# A two-helix minibinder against a Sphingomonas histidine kinase

The starting design is a 68-residue minibinder that lays two helices against a histidine kinase from Sphingomonas, or possibly just one domain of it. All structures and outcomes here are model predictions, with no experimental check.

Target sequence: MKPSLDEEIVVLAIADRALRSIWSARLGLAGEIMMIVDNFDDAALDAGMRESATLITDTGAPRLPPSERVVAIRQRGWCNGVILFVCKPHPDIDDPRCAIVLRDSETERVVALLKRWRAQMVSV

Starting binder: PISKRYKEVFKMNIKSRISELKNLLKEFIEAVKKGDPKKAKKVFSYIKDTLNEMIVLIISFIKRLKNQ

Folding the sequences together gives this model.
Amino acid sequence: MKPSLDEEIVVLAIADRALRSIWSARLGLAGEIMMIVDNFDDAALDAGMRESATLITDTGAPRLPPSERVVAIRQRGWCNGVILFVCKPHPDIDDPRCAIVLRDSETERVVALLKRWRAQMVSV
Amino acid sequence: PISKRYKEVFKMNIKSRISELKNLLKEFIEAVKKGDPKKAKKVFSYIKDTLNEMIVLIISFIKRLKNQ
């Protein structure tokens, strides 16, 4: 029997250092448990972390469209929530646990998504 | 009580942030020695960001200790 303690972690893989600092503060104030890394491919991120944690990452990635970047992220073992920061508006994608978020203007949406996704895991 | 996993994540985060600060301090000293004020200012900004991340991690850890 696994303990009932919630060990869900939010992984911040944000290359823009100012953005990372702001979001570490916002998530800390929201009470989230976070791990800060430079890249979502960091060797410290084992498969168990990738399967259970929510990933927050920015647009510093390759030139791929956001939908293709999410596919690549999923292929790297990120099976839970994914929040991808972008600089320009982008249509929603067809993934219920993935959100494409404007990095500079949708600040409250991130915390709301984390709360909603966590509640969905408990109530299912 | 604070879980073992949270304690381990906290320790790993702090270790990582200290290692980053060491690297940034080396870059800052090098920029000052070379007389490159633009780079020195940029690196100093990164040092401040890393310190803020550490402060947030520590405050969050202390809050969880108080809530047990």
């Amino acid at each position: 029997m696994k303990p009932s303690l919630d060990e869900e972690i939010v992984v911040l893989a944000i290359a823009d250092r100012a953005l990372r600092s702001i979001w570490s503060a916002r998530l800390g104030l929201a009470g989230e448990i976070m791990m800060i890394v430079d890249n979502f491919d960091d060797a410290a991120l084992d498969a168990g972390m990738r399967e259970s944690a929510t990933l927050i990452t920015d647009t510093g990635a390759p030139r791929l469209p956001p939908s293709e970047r999410v596919v690549a992220i999923r292929q790297r073992g990120w099976c839970n929530g994914v929040i991808l920061f972008v600089c320009k508006p982008h249509p929603d994608i067809d993934d219920p646990r993935c959100a494409i978020v404007l990095r500079d203007s949708e600040t409250e949406r991130v915390v709301a998504l984390l709360k909603r996704w966590r509640a969905q895991m408990v109530s299912v | 009580p604070i879980s073992k996993r949270y304690k381990e994540v906290f320790k790993m985060n702090i270790k990582s942030r200290i290692s980053e600060l060491k690297n940034l301090l080396k870059e800052f000293i090098e920029a000052v020695k070379k007389g490159d004020p633009k780079k020195a200012k940029k690196v100093f900004s990164y040092i401040k960001d890393t310190l803020n991340e550490m402060i947030v991690l520590i405050i969050s850890f202390i809050k969880r200790l108080k809530n047990q």

Binder helix 1 follows the target's strands. Its Arg5 and Val9 rest on target Ile9, Tyr6 on Ile33 and Met12 on Met35, while Asn13 hydrogen-bonds to the backbone of Met34 and Ile36. Helix 2 runs along a target helix, with binder Tyr46 against target Arg17, Glu53 paired with Arg20, and Val56 against Ser24 and Ala25. Both chains have an Arg17; the binder's lies on target Ile36.

Each mutant is compared with the working design, the best one so far.

## Helix 1 and the target's charged residues

Glu20Gln scores level with the starting design, which stays in place. Binder Glu20 forms a salt bridge with target Arg17 but also sits near the negative Asp38. Neutral glutamine only grazes Arg17, and the lost attraction may be offset by the lost repulsion.

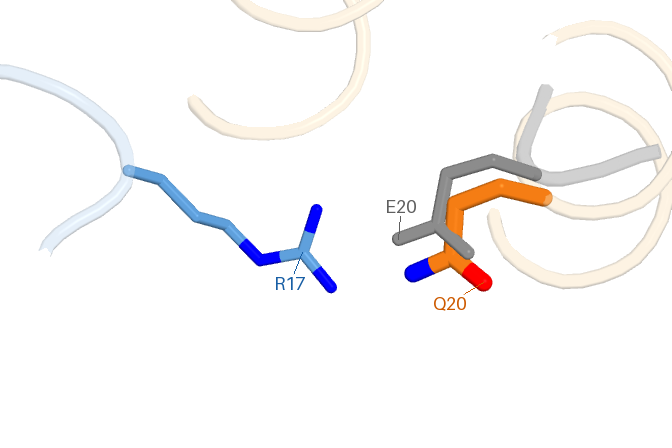
Glu20Gln beside target Arg17, with the old side chain in gray, the new one in orange and target residues in blue. Throughout, dashed lines are the polar contacts of just the one model drawn; the text follows the consensus of the predictions, so the two can differ.

Ser16Lys comes out far ahead in the prediction and becomes the working design. The short serine hardly reaches target Ile36, whereas lysine lays its carbon chain over Met35 and Val37 and forms a salt bridge with Asp42. Nearby, binder Arg17 gains a hydrogen bond to the target's Ile36 backbone, and binder Glu20 pairs with target Arg20. The benefit may come from this wider settling as well as from the lysine itself.

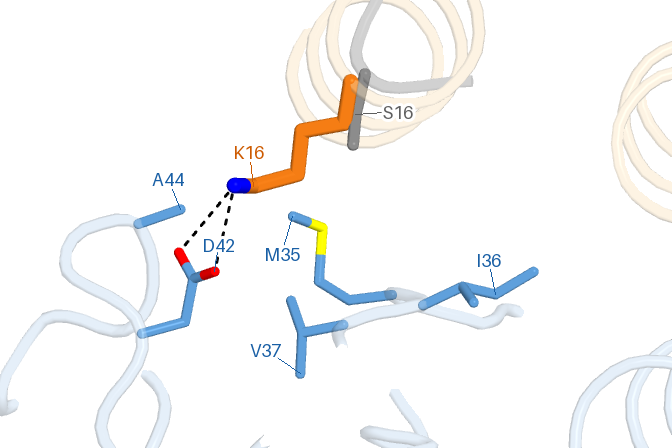
Ser16Lys with target Met35, Ile36, Val37, Asp42 and Ala44.

## The ends and middle of the interface

Arg5Val + Arg64Tyr has essentially no predicted effect and is not kept, although the pose shifts. Binder position 5 moves from target Ile9 to Met49, and Tyr64, on helix 2, touches target Leu5 and Ile33 without the arginine's hydrogen bond to Gly31. Binder Ile2 joins the interface, but Met12 and Asn13 lose their hold on target Met35 and the Met34 backbone. Gains at the edge seem to balance losses in the middle.

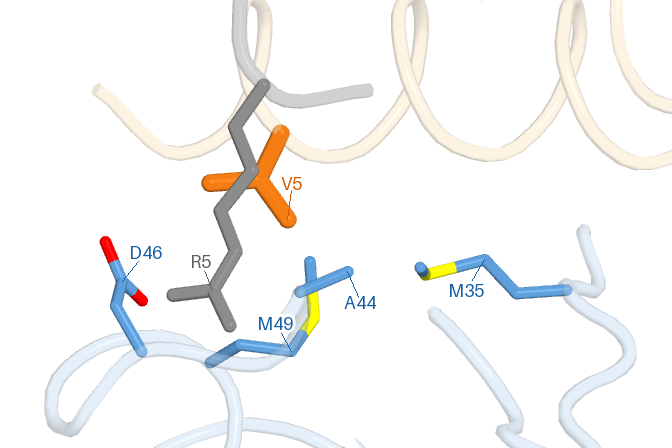
Arg5Val with target Met35, Ala44, Asp46 and Met49, the old binder laid onto the new pose.

For Glu53Gln + Arg64Asn, the predicted effect is strongly negative. Binder Gln53 loses the glutamate's salt bridge with target Arg20 and makes only glancing contacts. Asn64 keeps the hydrogen bond to the target's Gly31 backbone but no longer lies against Ile33. Either loss could be responsible.

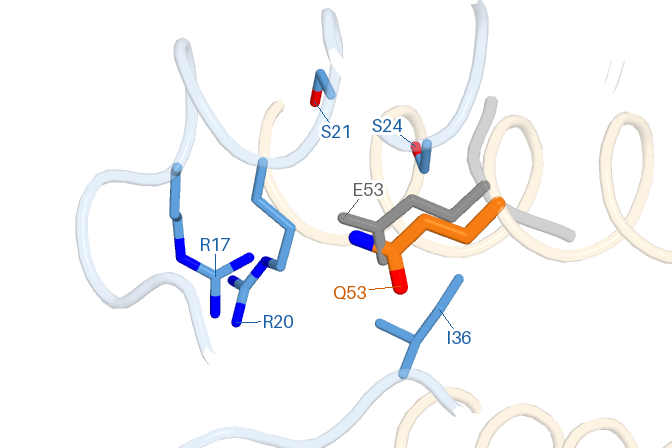
Glu53Gln with target Arg17, Arg20, Ser21, Ser24 and Ile36.

Val9Leu + Asp49Leu + Glu53Val scores above the working design and replaces it. Binder Leu9 covers target Ile9 and Met35, as valine did. On helix 2, Leu49 meets target Ala18 where aspartate met Ser21, and Val53 gives up the Arg20 salt bridge to sit against Ser21 and Ser24. Binder Glu27 also takes over from Glu20 in pairing with target Arg17. Nonpolar side chains plausibly suit this run of small target residues, though this mutant cannot divide the credit.

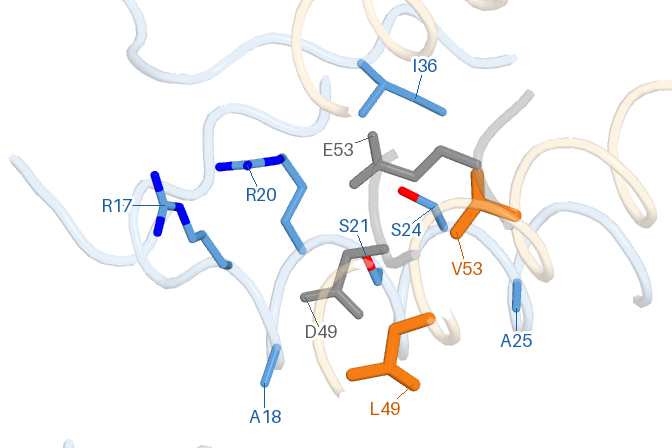
Glu53Val and Asp49Leu with target Arg17, Ala18, Arg20, Ser21, Ser24, Ala25 and Ile36.

## Around positions 16 and 24

Leu24Trp comes out behind in the prediction. Binder Leu24 lies against target Arg17, whose long side chain offers some nonpolar surface, while tryptophan only brushes it. That arginine also switches partners from binder Glu27 back to Glu20. The large ring may fit this spot poorly.

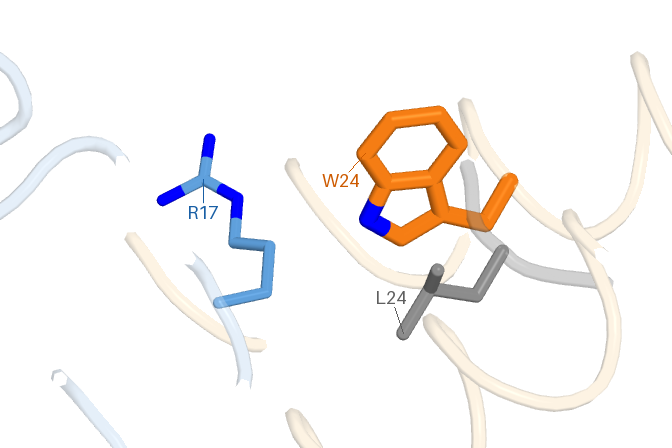
Leu24Trp beside target Arg17.

Lys16Glu + Leu24Ala + Val56Phe scores far below the working design. The prediction finds no reliable binding arrangement, so there are no new contacts to read. Chemistry suggests possible causes: binder Glu16 would face the negative target Asp42, Ala24 would offer less to target Arg17, and Phe56 could crowd target Ala25, Gly28 and Leu29.

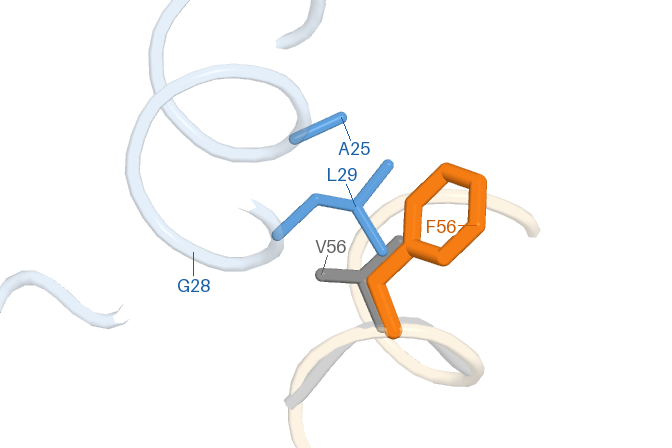
Val56Phe with target Ala25, Gly28 and Leu29, the mutant laid onto the earlier design's pose.

Lys16Ser scores about the same as the working design, so lysine stays. Serine gives up the contact with target Val37 and the salt bridge with Asp42, and just skims Ile36. The contacts do not explain why undoing a large gain costs so little. Perhaps the mutations adopted since then make the pose less dependent on this residue.

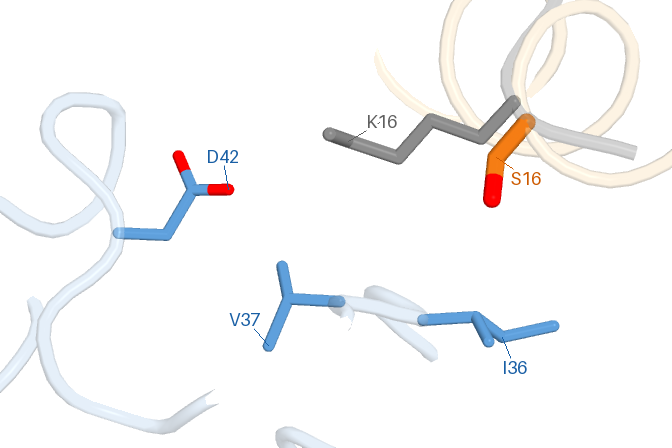
Lys16Ser with target Ile36, Val37 and Asp42.

## The N-terminus and position 23

The predicted effect of Pro1Gly + Asn23Asp is positive, and both are carried forward. Neither binder position, one at the N-terminus and one in helix 1, makes a lasting contact with the target before or after. The interface therefore offers no explanation; an effect on the binder's own shape or charge is possible.

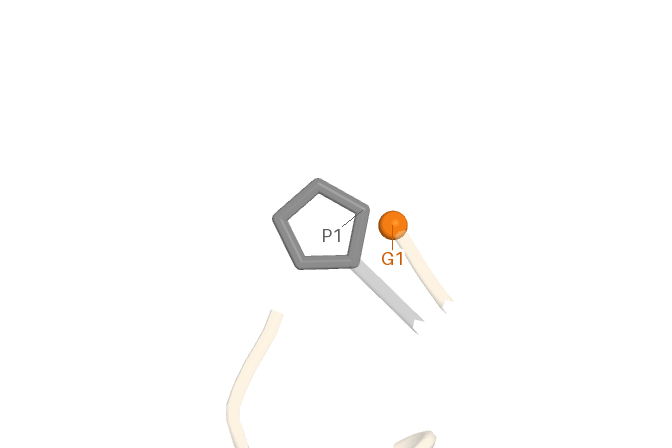
Pro1Gly, with no target residue close enough to be drawn.

## Side chains facing the target's helix and strands

Arg17Met + Glu27Asp + Val56Lys comes out far behind in the prediction. Binder Met17 still lies on target Ile36, and Asp27 keeps the salt bridge with target Arg17. Lys56, however, touches only target Leu29, where valine also covered Ala25 and Gly28, and binder Lys16 leaves target Val37 and Asp42 for Asp38. A charge on that nonpolar patch is a plausible problem, but the other mutations may contribute.

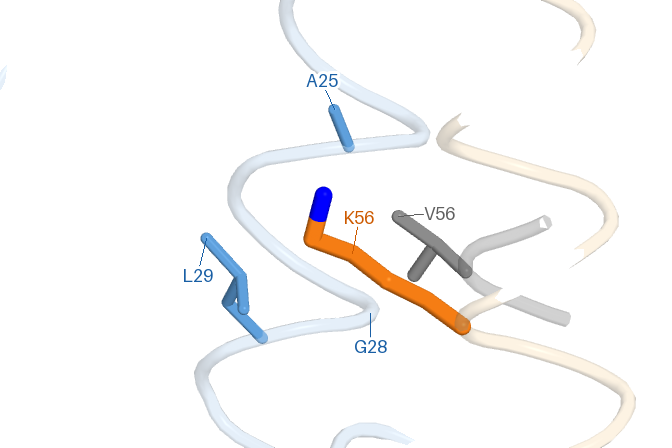
Val56Lys with target Ala25, Gly28 and Leu29.

Leu9Phe scores below the working design. The binder's new ring keeps leucine's contacts with target Ile9 and Met35 and extends to Ile33 and Met49. The contacts alone do not account for the drop, though a rigid ring may fit less comfortably than an aliphatic side chain. Touching more of the target need not improve a design.

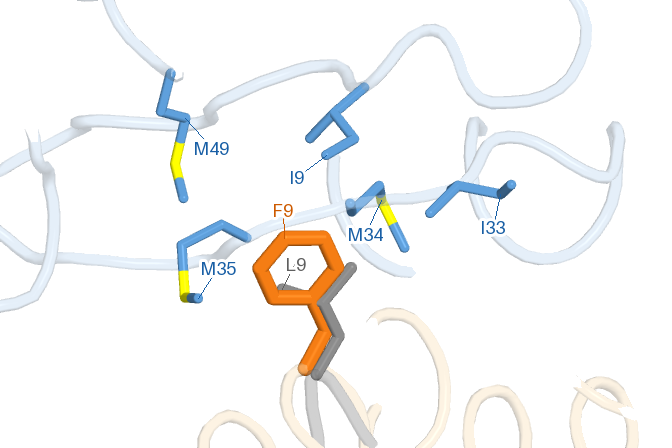
Leu9Phe with target Ile9, Ile33, Met34, Met35 and Met49.

With Val53Glu, the predicted effect is negative. The restored binder glutamate forms salt bridges with target Arg17 and Arg20 but loses valine's contact with Ser24, and binder Leu24 comes away from target Arg17. This isolates one of the three mutations adopted together and shows that valine is preferred here. The cost of stripping water from a glutamate may outweigh its ion pairs.

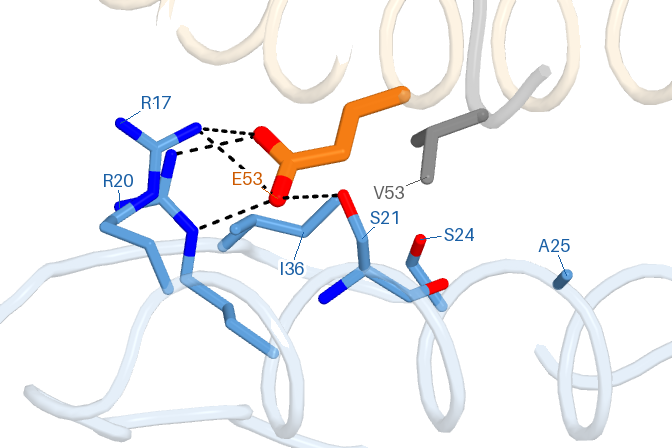
Val53Glu with target Arg17, Arg20, Ser21, Ser24, Ala25 and Ile36.

Glu20Gln, made on the present working design, comes out behind in the prediction. Binder Glu20 now pairs with target Arg20, and glutamine trades that salt bridge for a hydrogen bond to Asp38. The same mutation was neutral at the start, when binder Glu53 also paired with target Arg20. With valine at 53, the charge at 20 may matter more.

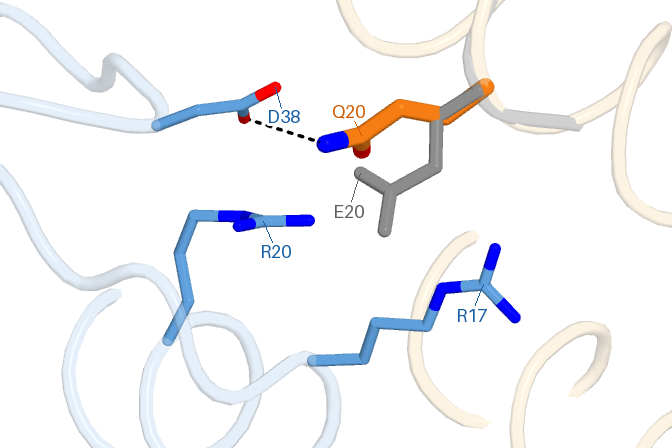
Glu20Gln with target Arg17, Arg20 and Asp38.

## The surroundings of target Ile36

Arg17Tyr has a large negative predicted effect. Binder Arg17 sits close to target Arg20, so removing its charge might look helpful, and tyrosine does keep the Ile36 contact while adding a hydrogen bond to target Ser24. But binder Leu57 loses target Ile36, Leu49 loses Ala18, and Lys16 swaps Asp42 for Asp38. The ring seems to unseat its neighbors on both helices.

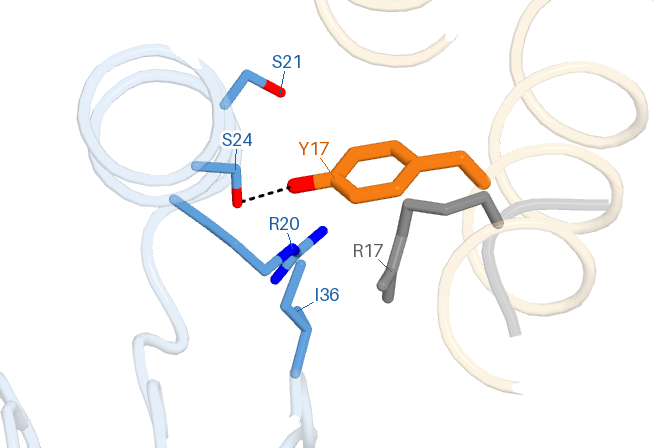
Arg17Tyr with target Arg20, Ser21, Ser24 and Ile36.

Arg17Val + Glu27Tyr + Val56Ile scores below the working design. Binder Ile56 covers the same target patch as valine. Val17, though, makes no lasting target contact, Tyr27 cannot replace the salt bridge with target Arg17, and binder Leu57 again leaves target Ile36. The contacts point toward positions 17 and 27 without separating them.

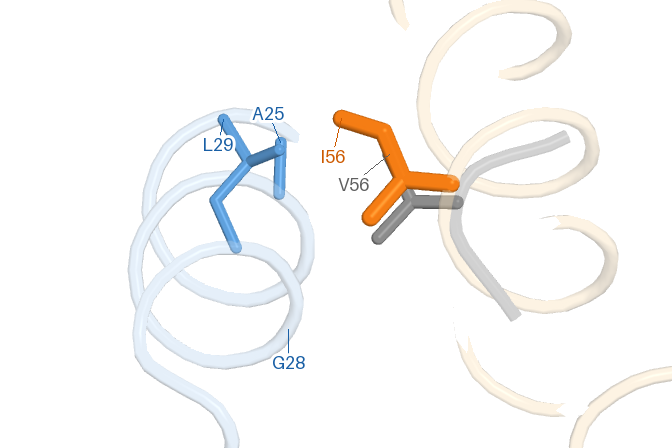
Val56Ile with target Ala25, Gly28 and Leu29.

Asn13Ser + Arg17Ala + Leu24Phe comes out far behind, and the prediction cannot place the binder with any certainty. Binder Ser13 may be too short for asparagine's hydrogen bonds to the target's Met34 and Ile36 backbone. Ala17 would leave target Ile36 less covered, and Phe24 puts a ring where tryptophan already fared poorly. None can be blamed alone.

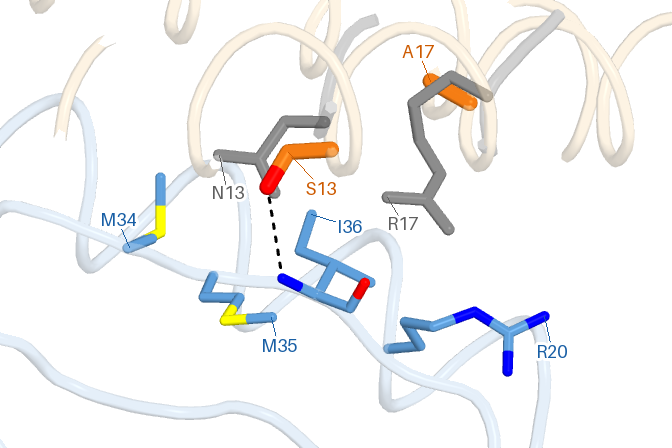
Asn13Ser and Arg17Ala with target Arg20, Met34, Met35 and Ile36.

For Arg5Leu + Val53Ser + Leu57Met, the predicted effect is negative. Binder Leu5 and Met57 keep their predecessors' contacts with target Ile9 and Ile36. Ser53 holds target Ser21 but loses Ser24, and binder Arg17 leaves Ile36 to hydrogen-bond with Ser21. This fits a preference for valine at 53, although the serine is not tested alone.

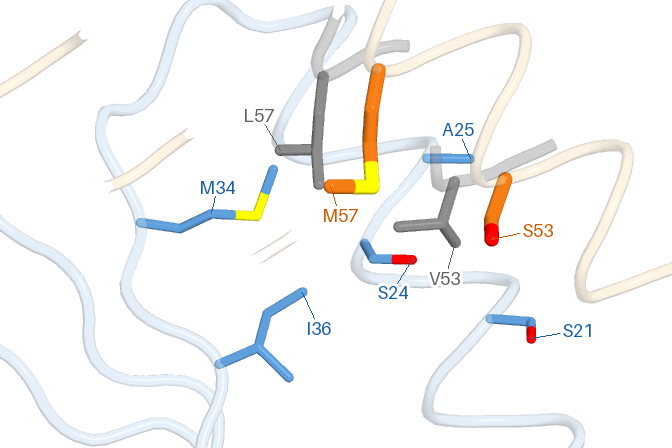
Val53Ser and Leu57Met with target Ser21, Ser24, Ala25, Met34 and Ile36.

## What this target wants

The best design carries Pro1Gly + Val9Leu + Ser16Lys + Asn23Asp + Asp49Leu + Glu53Val. It scores far above the starting design, and its interface is predicted with confidence.

Final binder: GISKRYKELFKMNIKKRISELKDLLKEFIEAVKKGDPKKAKKVFSYIKLTLNVMIVLIISFIKRLKNQ

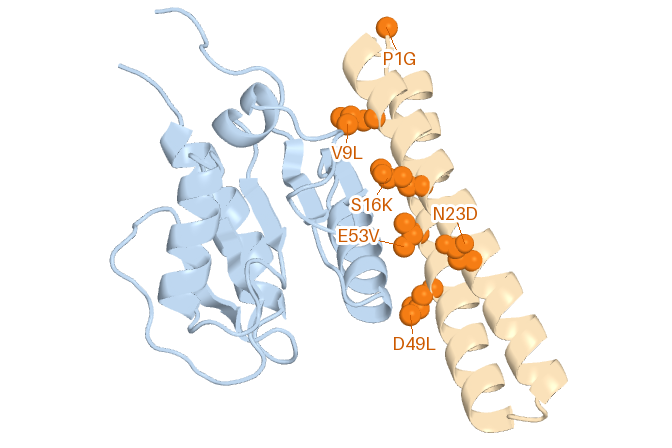
The final complex, with the target in pale blue, the binder in pale orange and side chains that differ from the start as orange spheres.

Along the target's strands, the predictions favor nonpolar cover of Ile9, Ile33, Met35 and Ile36, supplied by binder Tyr6, Leu9, Met12 and Leu57, with Asn13 hydrogen-bonding to the backbone. Binder Arg17 is worth keeping on Ile36 despite the like charge nearby: every mutant replacing it falls behind, though only tyrosine is tested alone.

Against the target's helix, they favor modest aliphatic side chains: binder Leu49 at Ala18, Val53 at Ser21 and Ser24, and Val56 at Ala25, Gly28 and Leu29. The evidence is most direct for Val53. Around this core, binder Glu20 pairs with target Arg20, while Leu24 and Glu27 meet target Arg17. Binder Lys16 reaches target Asp42, a large help when introduced but dispensable later.

The predictions argue against aromatic rings at binder positions 9, 17 and 24, against glutamate at 53 in this nonpolar setting, and against neutralizing Glu20 once Val53 is in place. Lysine or phenylalanine at 56 and serine at 13 also look risky, though they appear only alongside other mutations.